A tyrosine on a helix, with arginines nearby and a strand of small residues alongside, marks this site on the protein component of ribonuclease P from Clostridia. The binder is a nanobody, numbered sequentially along its chain. Every structure and outcome here is a computed prediction, and no binding has been measured in the laboratory.

The target sequence: MKRCYSLKRNKEFRRVYRNGKTVGSHTLVLIYLSGRQPEKRIGFAVGKKIGSAVVRNRVKRRLREAVTPLLPEIAPGCRLIFIARLPILDASFQEIESTVRRLVQKAGLLG

The starting nanobody: EVQLVESGGGLVQAGGSLRLSCVASGITDDSFFQAWYRQPPGNERDWVATIDDDDTFYADSVKGRFTVSRDNAKNTLYLQMNSLEPEDTATYYCWDFLNEIWGQGTLVTVSS

In silico complex, binder last:
Amino acid sequence: MKRCYSLKRNKEFRRVYRNGKTVGSHTLVLIYLSGRQPEKRIGFAVGKKIGSAVVRNRVKRRLREAVTPLLPEIAPGCRLIFIARLPILDASFQEIESTVRRLVQKAGLLG
Amino acid sequence: EVQLVESGGGLVQAGGSLRLSCVASGITDDSFFQAWYRQPPGNERDWVATIDDDDTFYADSVKGRFTVSRDNAKNTLYLQMNSLEPEDTATYYCWDFLNEIWGQGTLVTVSS
């Protein structure tokens, strides 16, 4: 059961699902929540319709790489979940990086 | 245009069960990340459960009693509600994260 790996079922993901807001794009949807804590938390959701486990892990890795340089500019205390849409498979890394920045900016979370 | 329509609500005695359905219609390529919310009378909408493919997440108040699931062939989201309590009385809404739309809601009333 894949749920046994749901160390991702932590209280932070549940809080985002409860209170978070969304902004979308052609390749990604962002769920975001501002918080009081200094730490920022980033999660990624890549559904099985995206592809095989290998493909999904590659998409997750590309998303992490796109978000990492942006981390210093992202507001403290926020919780972000990036959800991949099918067209992400056809996007270049630069397109993914640009989209991540745009979504975080739309959420008002770029400092 | 994507629409979500909930059904299956009604009046039930405490301890009873109901199964809610949410049917998505219209143009949607992949609708795999969905949730149930509920709005008790006179209160704000509150999260109940989320499904992300095979992964499910539940609010503490419903854990162990409610089960969220999907039938992808029918493009239908379900909420199986067991051991219902009067505090579960609410209008239940489905939400699609990828299409960013709400359903119109279905009323569940649990009497003691």

That tyrosine is the target's Tyr17. Each variant carries swaps in the binder and is compared with the baseline, the best design so far.

What does F32D do in CDR1, where Phe32 rests against the target's Gly47? The variant ranks far higher and becomes the baseline. Asp32 forms a salt bridge with the target's Lys49, and the binder's Asp52 and Asp55 pair with the target's Arg9, although framework contacts with Tyr17 are lost. A small acid probably suits this basic patch better than a bulky ring.

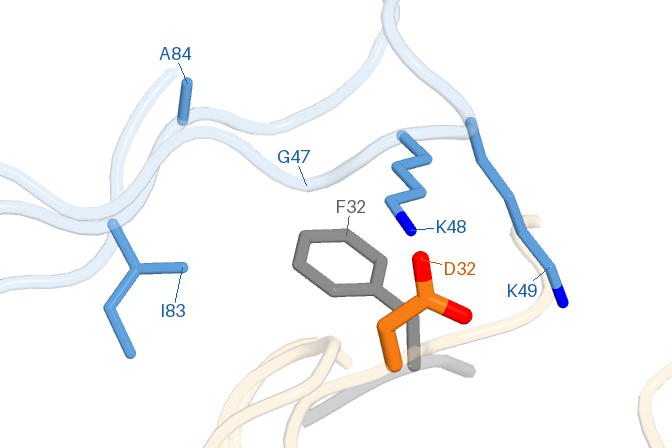
F32D near the target's Gly47, Lys48 and Lys49, with the old side chain gray, the new one orange and target residues blue. Each close-up shows one of several predicted models, with close polar atoms joined by dashes; the text counts only contacts that most of the models share.

How does D52F fare in CDR2, where Asp52 pairs with the target's Arg9 and hydrogen-bonds to Tyr17? The predicted loss is large. The variant has no reliable placement on the target. Phenylalanine can make neither polar bond, and in this setting it apparently offers too little in return.

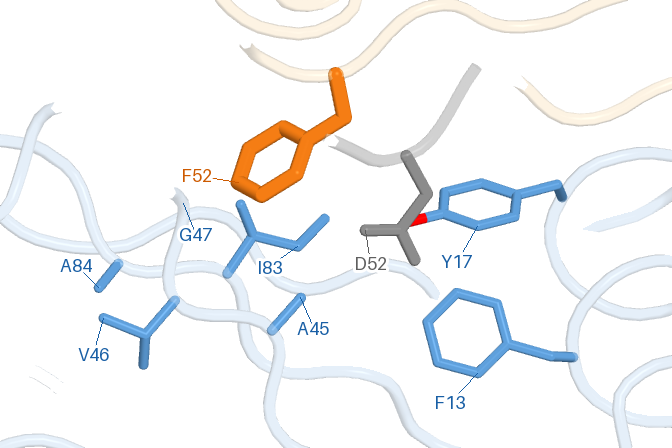
D52F beside the target's Phe13, Tyr17, Ala45 and Val46.

What follows from L98T in CDR3, where Leu98 lies on the target's Val29 and Ile83? This variant ranks far lower, and its position is uncertain. The shorter, more polar threonine probably covers these hydrophobic strand residues poorly.

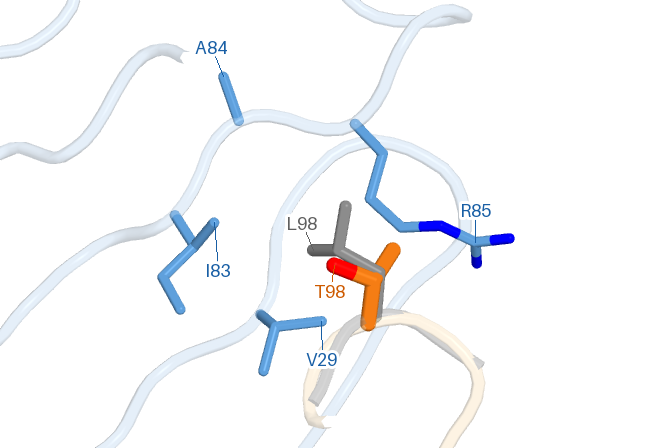
L98T, overlaid on the baseline's pose, with the target's Val29, Ile83 and Arg85.

What about S31N+D53N+D54S? Ser31 grazes the target's Lys49, Asp53 touches Gly47 and bonds to the backbone of Lys48, and Asp54 pairs with Lys48's charge. The rank hardly moves, and the baseline stays. Asn31 hydrogen-bonds to Lys49 and Asn53 to the backbone of Val46 and Lys48, while the salt bridges from binder positions 32 and 54 disappear. The new hydrogen bonds may offset the lost charge pairs.

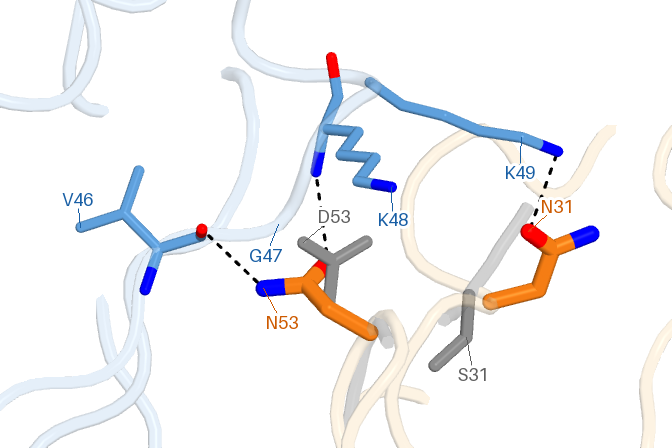
D53N and S31N along the target's Val46, Gly47, Lys48 and Lys49.

Where does D30P+D52F+F97I land? Asp30 pairs with the target's Lys49, Asp52 holds Arg9 and Tyr17, and Phe97 in CDR3 contacts Tyr17, Ile31 and Ile83. It lands far below the baseline. Phe52 settles against the target's Ala45, Val46 and Gly47, but Ile97 scarcely reaches Ile31, and Pro30 offers Lys49 only a backbone hydrogen bond. The binder's Asp32 and Asp55 also lose their salt bridges. Thinner packing and lost charge pairs could both contribute.

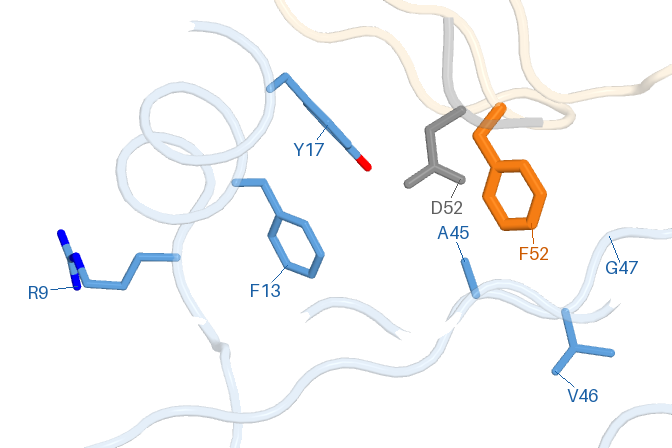
D52F with the target's Arg9, Tyr17, Ala45, Val46 and Gly47.

What is the effect of T50I in CDR2, where Thr50 sits against the target's Tyr17? The result is a large predicted loss. Ile50 still touches Tyr17, so the contacts do not explain it. The space may be tight, or threonine's hydroxyl may help shape the nanobody.

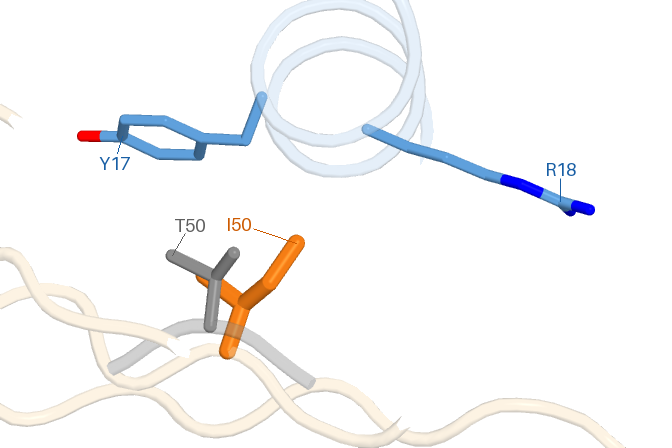
T50I next to the target's Tyr17 and Arg18.

How does S31N do alone, given that Ser31 only brushes the target's Lys49? It ranks lower. Asn31 hydrogen-bonds to Lys49, but the binder's Asp32 loses its salt bridge to that lysine and Asp53 its bond to the backbone of Lys48. The new bond seems to cost more than it supplies.

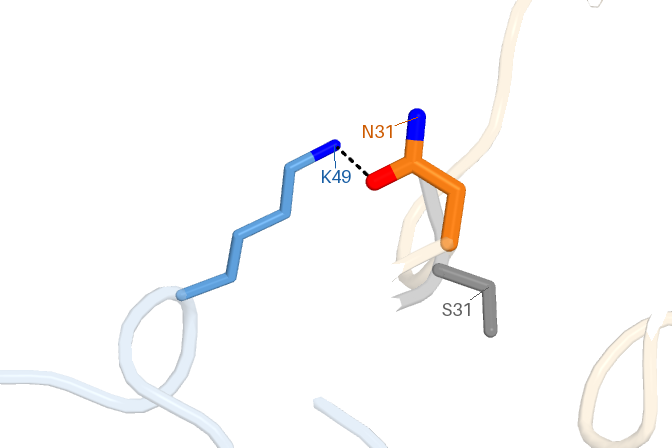
S31N beside the target's Lys49.

What comes of T50R+F57N+A59G in CDR2? Thr50 touches the target's Tyr17, Phe57 spreads across Asn10, Phe13, Arg14 and Tyr17, and Ala59 skims Arg14. The variant falls far in rank. No dependable complex emerges. Losing the broad ring and bringing arginine to a basic helix are both plausible causes, but they cannot be separated here.

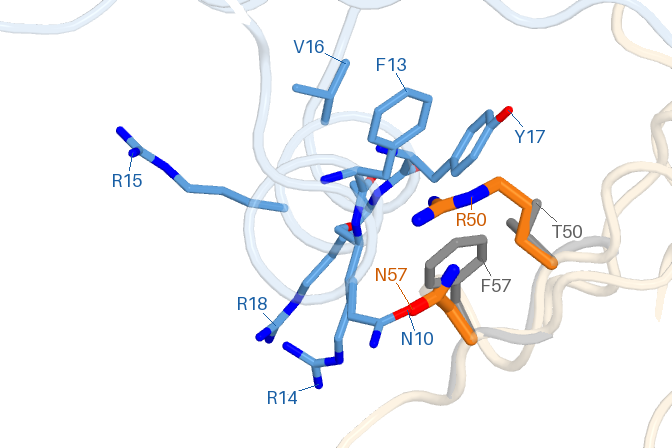
F57N and T50R, overlaid on the baseline's pose, with the target's Phe13, Arg14, Tyr17 and Arg18.

And T50A+F97W+L98E? Thr50 meets the target's Tyr17, Phe97 meets Tyr17, Ile31 and Ile83, and Leu98 covers Val29 and Ile83. The prediction is a large loss, with no trustworthy placement. Glutamate on a hydrophobic patch is a reasonable suspect, in keeping with L98T, although no single swap is isolated.

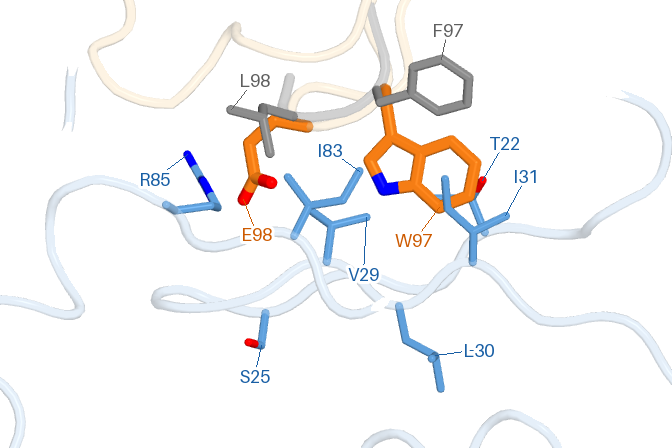
F97W and L98E, overlaid on the baseline's pose, with the target's Thr22, Val29, Ile31 and Ile83.

What does D29Y change in CDR1, where Asp29 lies just within reach of the target's Arg85, Leu86 and Pro87? It ranks higher and is carried forward as the baseline. Tyr29 leans on Leu86, while the binder's Asp52 loses its salt bridge to Arg9. Trading a loosely engaged acid for some nonpolar contact may account for the gain.

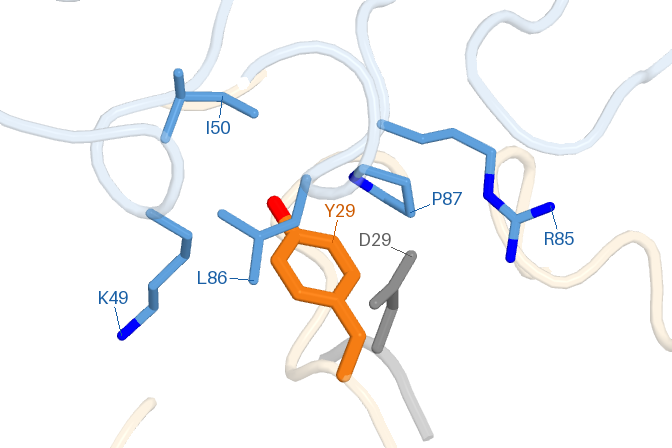
D29Y near the target's Arg85, Leu86 and Pro87.

How does D54E compare, lengthening the CDR2 acid that pairs with the target's Lys48? It ranks about level and is not kept. Glu54 pairs with the target's Arg9 and Lys60 instead, and the binder's Asp52 regains Arg9. With so many basic residues nearby, one exposed salt bridge may be about as useful as another.

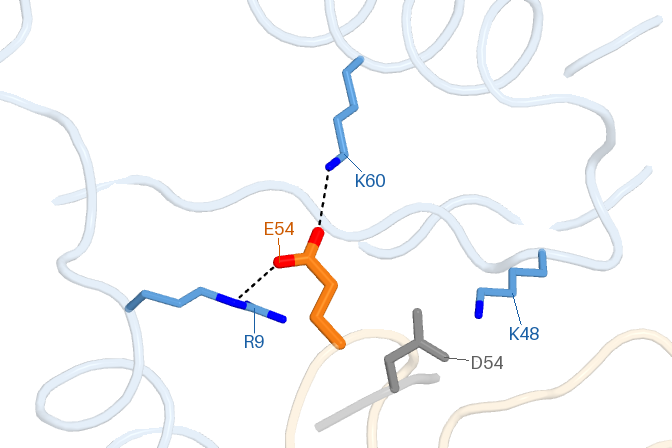
D54E among the target's Arg9, Lys48 and Lys60.

What does D52F do on this baseline, where Asp52 touches and hydrogen-bonds to the target's Tyr17 without pairing with Arg9? It ranks far lower, and the complex is too uncertain to read. Losing the Arg9 salt bridge therefore cannot be the whole explanation for this swap. The bond to Tyr17, or the room available for a ring, may matter.

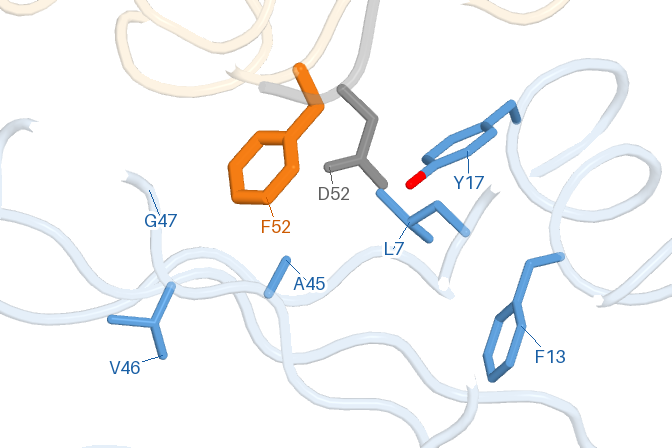
D52F with the target's Leu7, Tyr17, Ala45 and Val46.

What happens with F97T, at the CDR3 ring that contacts the target's Tyr17, Ile31 and Ile83? A large predicted loss follows, and the binder cannot be placed with confidence. Threonine is probably too small to span these side chains.

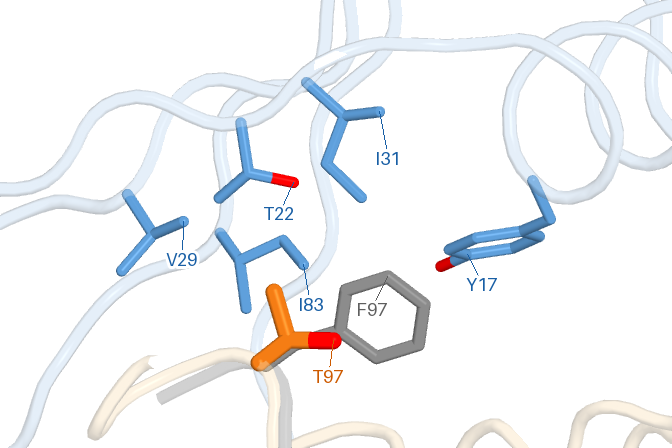
F97T, overlaid on the baseline's pose, with the target's Tyr17, Ile31 and Ile83.

How does D52F+F97W+E100L turn out? Asp52 bonds to the target's Tyr17, Phe97 contacts Tyr17, Ile31 and Ile83, and Glu100 in CDR3 hydrogen-bonds to the backbone of Gly24. This is a predicted gain, and all three swaps enter the baseline.

Phe52 lies against the target's Leu7, Ala45, Val46 and Gly47. Trp97 spans Tyr17, Thr22 and Ile31, and Leu100 covers Thr22 and Val29. The binder's Phe33 and Tyr37 also gain contacts with Tyr17. Since D52F alone ranks far lower, the swaps appear to depend on one another: the CDR3 changes may seat the binder so that Phe52 fits.

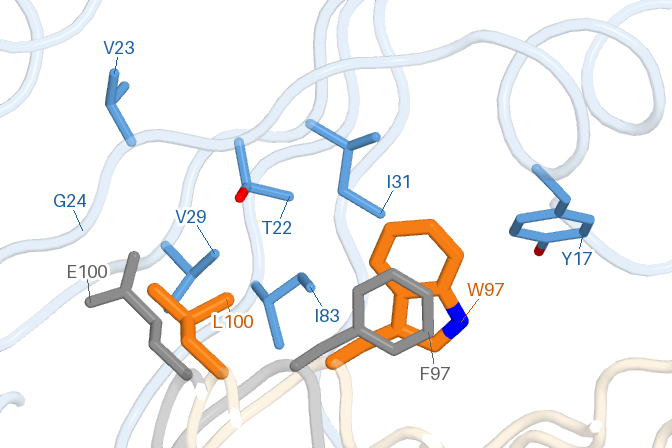
F97W and E100L by the target's Tyr17, Thr22, Gly24, Val29 and Ile31.

What is the result of W97I, where Trp97 spans the target's Tyr17, Thr22 and Ile31? The rank drops steeply. Ile97 makes only glancing contact with Val29, Ile31 and Ile83, while the binder's Leu100 loses Thr22 and Phe33 loses Ala45. Hydrophobicity alone seems insufficient at a position that needs the reach of an aromatic ring.

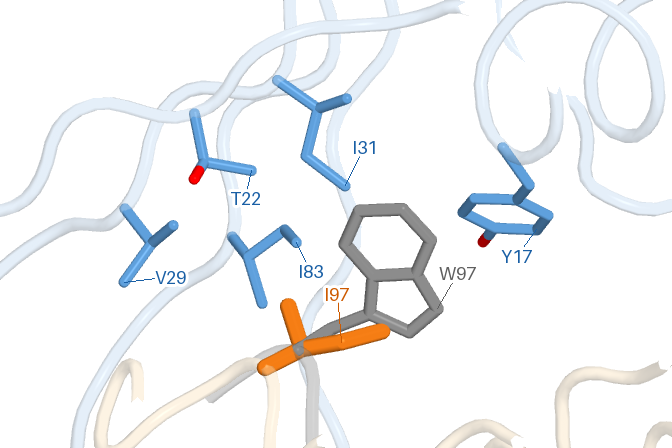
W97I among the target's Tyr17, Thr22, Val29, Ile31 and Ile83.

Where does D32S+F52T+L100E rank? Asp32 touches the target's Gly47 and bonds to the backbone of Lys48, Phe52 covers Leu7 and Ala45 through Gly47, and Leu100 rests on Thr22 and Val29. It ranks far lower. Ser32 and Thr52 merely graze Lys49 and Tyr17 respectively, and Glu100 keeps Thr22 but not Val29. The binder's Phe33 and Trp97 lose contacts too. Reduced hydrophobic cover is a likely cause, though the swaps are not separated.

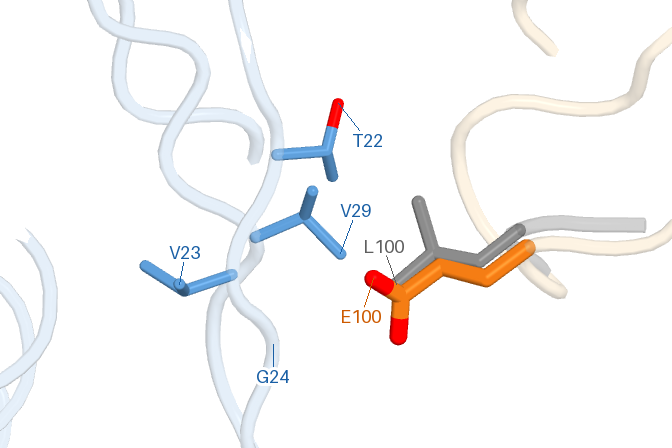
L100E beside the target's Thr22, Gly24 and Val29.

What about Y29S+D32S+Y58L? Tyr29 now only brushes the target's Lys49, Asp32 holds Gly47 and the Lys48 backbone, and Tyr58 in CDR2 bonds to Arg14 through its own backbone. The rank is essentially unchanged, so the baseline stands. Both serines touch the target lightly, and Leu58 keeps the backbone bond, which needs no particular side chain. These positions appear forgiving here, which points to F52T and L100E as the likelier sources of the previous loss.

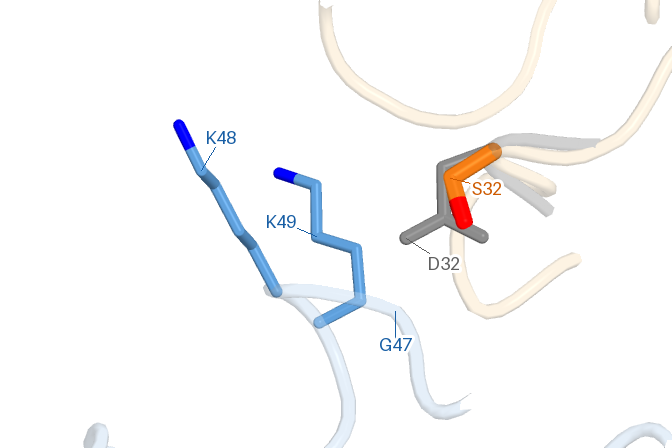
D32S along the target's Gly47, Lys48 and Lys49.

How does D32Q fare, replacing the acid that touches the target's Gly47 and the Lys48 backbone? There is no clear predicted gain or loss, and the swap is not kept. Gln32 lies against Lys49, and the binder's Tyr29 picks up the target's His26, Arg85 and Pro87, while Ser31 loses its backbone bond to Lys49. Charge at position 32 seems dispensable on this baseline, so the earlier gain from F32D may owe something to removing the ring.

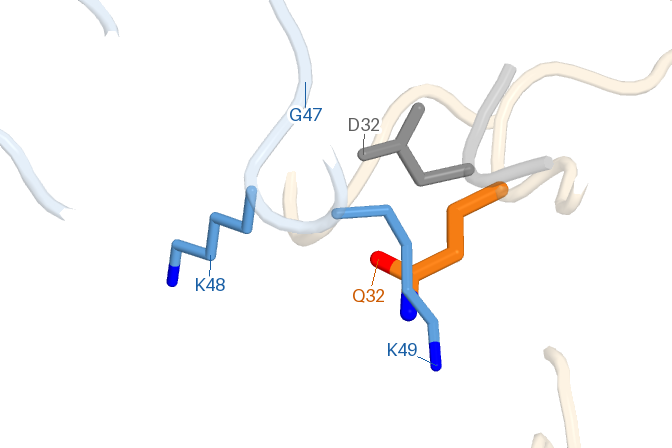
D32Q near the target's Gly47, Lys48 and Lys49.

The best design overall carries D29Y+F32D+D52F+F97W+E100L. It ranks far higher than the start, and its interface is predicted with confidence.

Its sequence: EVQLVESGGGLVQAGGSLRLSCVASGITYDSDFQAWYRQPPGNERDWVATIFDDDTFYADSVKGRFTVSRDNAKNTLYLQMNSLEPEDTATYYCWDWLNLIWGQGTLVTVSS

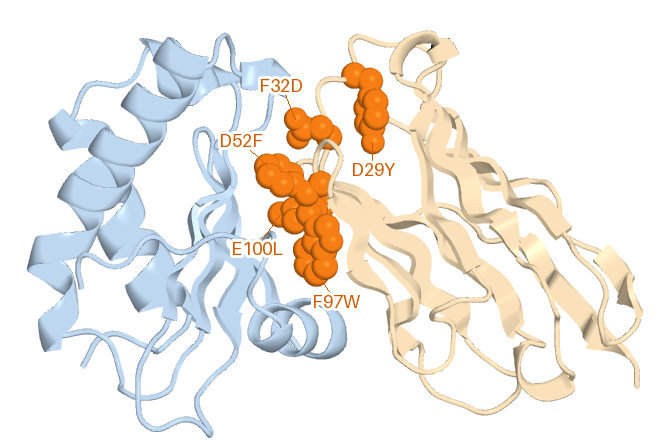
The final complex, with the target pale blue, the binder pale orange and side chains that differ from the start as orange spheres.

The predictions favor a binder that surrounds the target's Tyr17 and covers the neighboring hydrophobic strands. Binder position 97 does best with a large aromatic ring, position 98 with leucine against the target's Ile83, and position 50 with threonine. Phe52 and Leu100 extend that cover, but they are favored only as a set with Trp97. The binder's Phe33, Trp47 and Phe57 also contact Tyr17, though none is tested alone.

Around this core, the binder's Asp46, Asp54 and Asp60 pair with the target's Arg18, Lys48 and Arg14. Acids suit this basic rim, but extra salt bridges do not necessarily raise the rank. Position 32 favors a polar side chain over phenylalanine, and tyrosine at 29 helps on an earlier baseline but later appears replaceable. The predictions argue against shrinking position 97, making 98 polar, enlarging 50, and introducing either Asn31 or Phe52 on its own.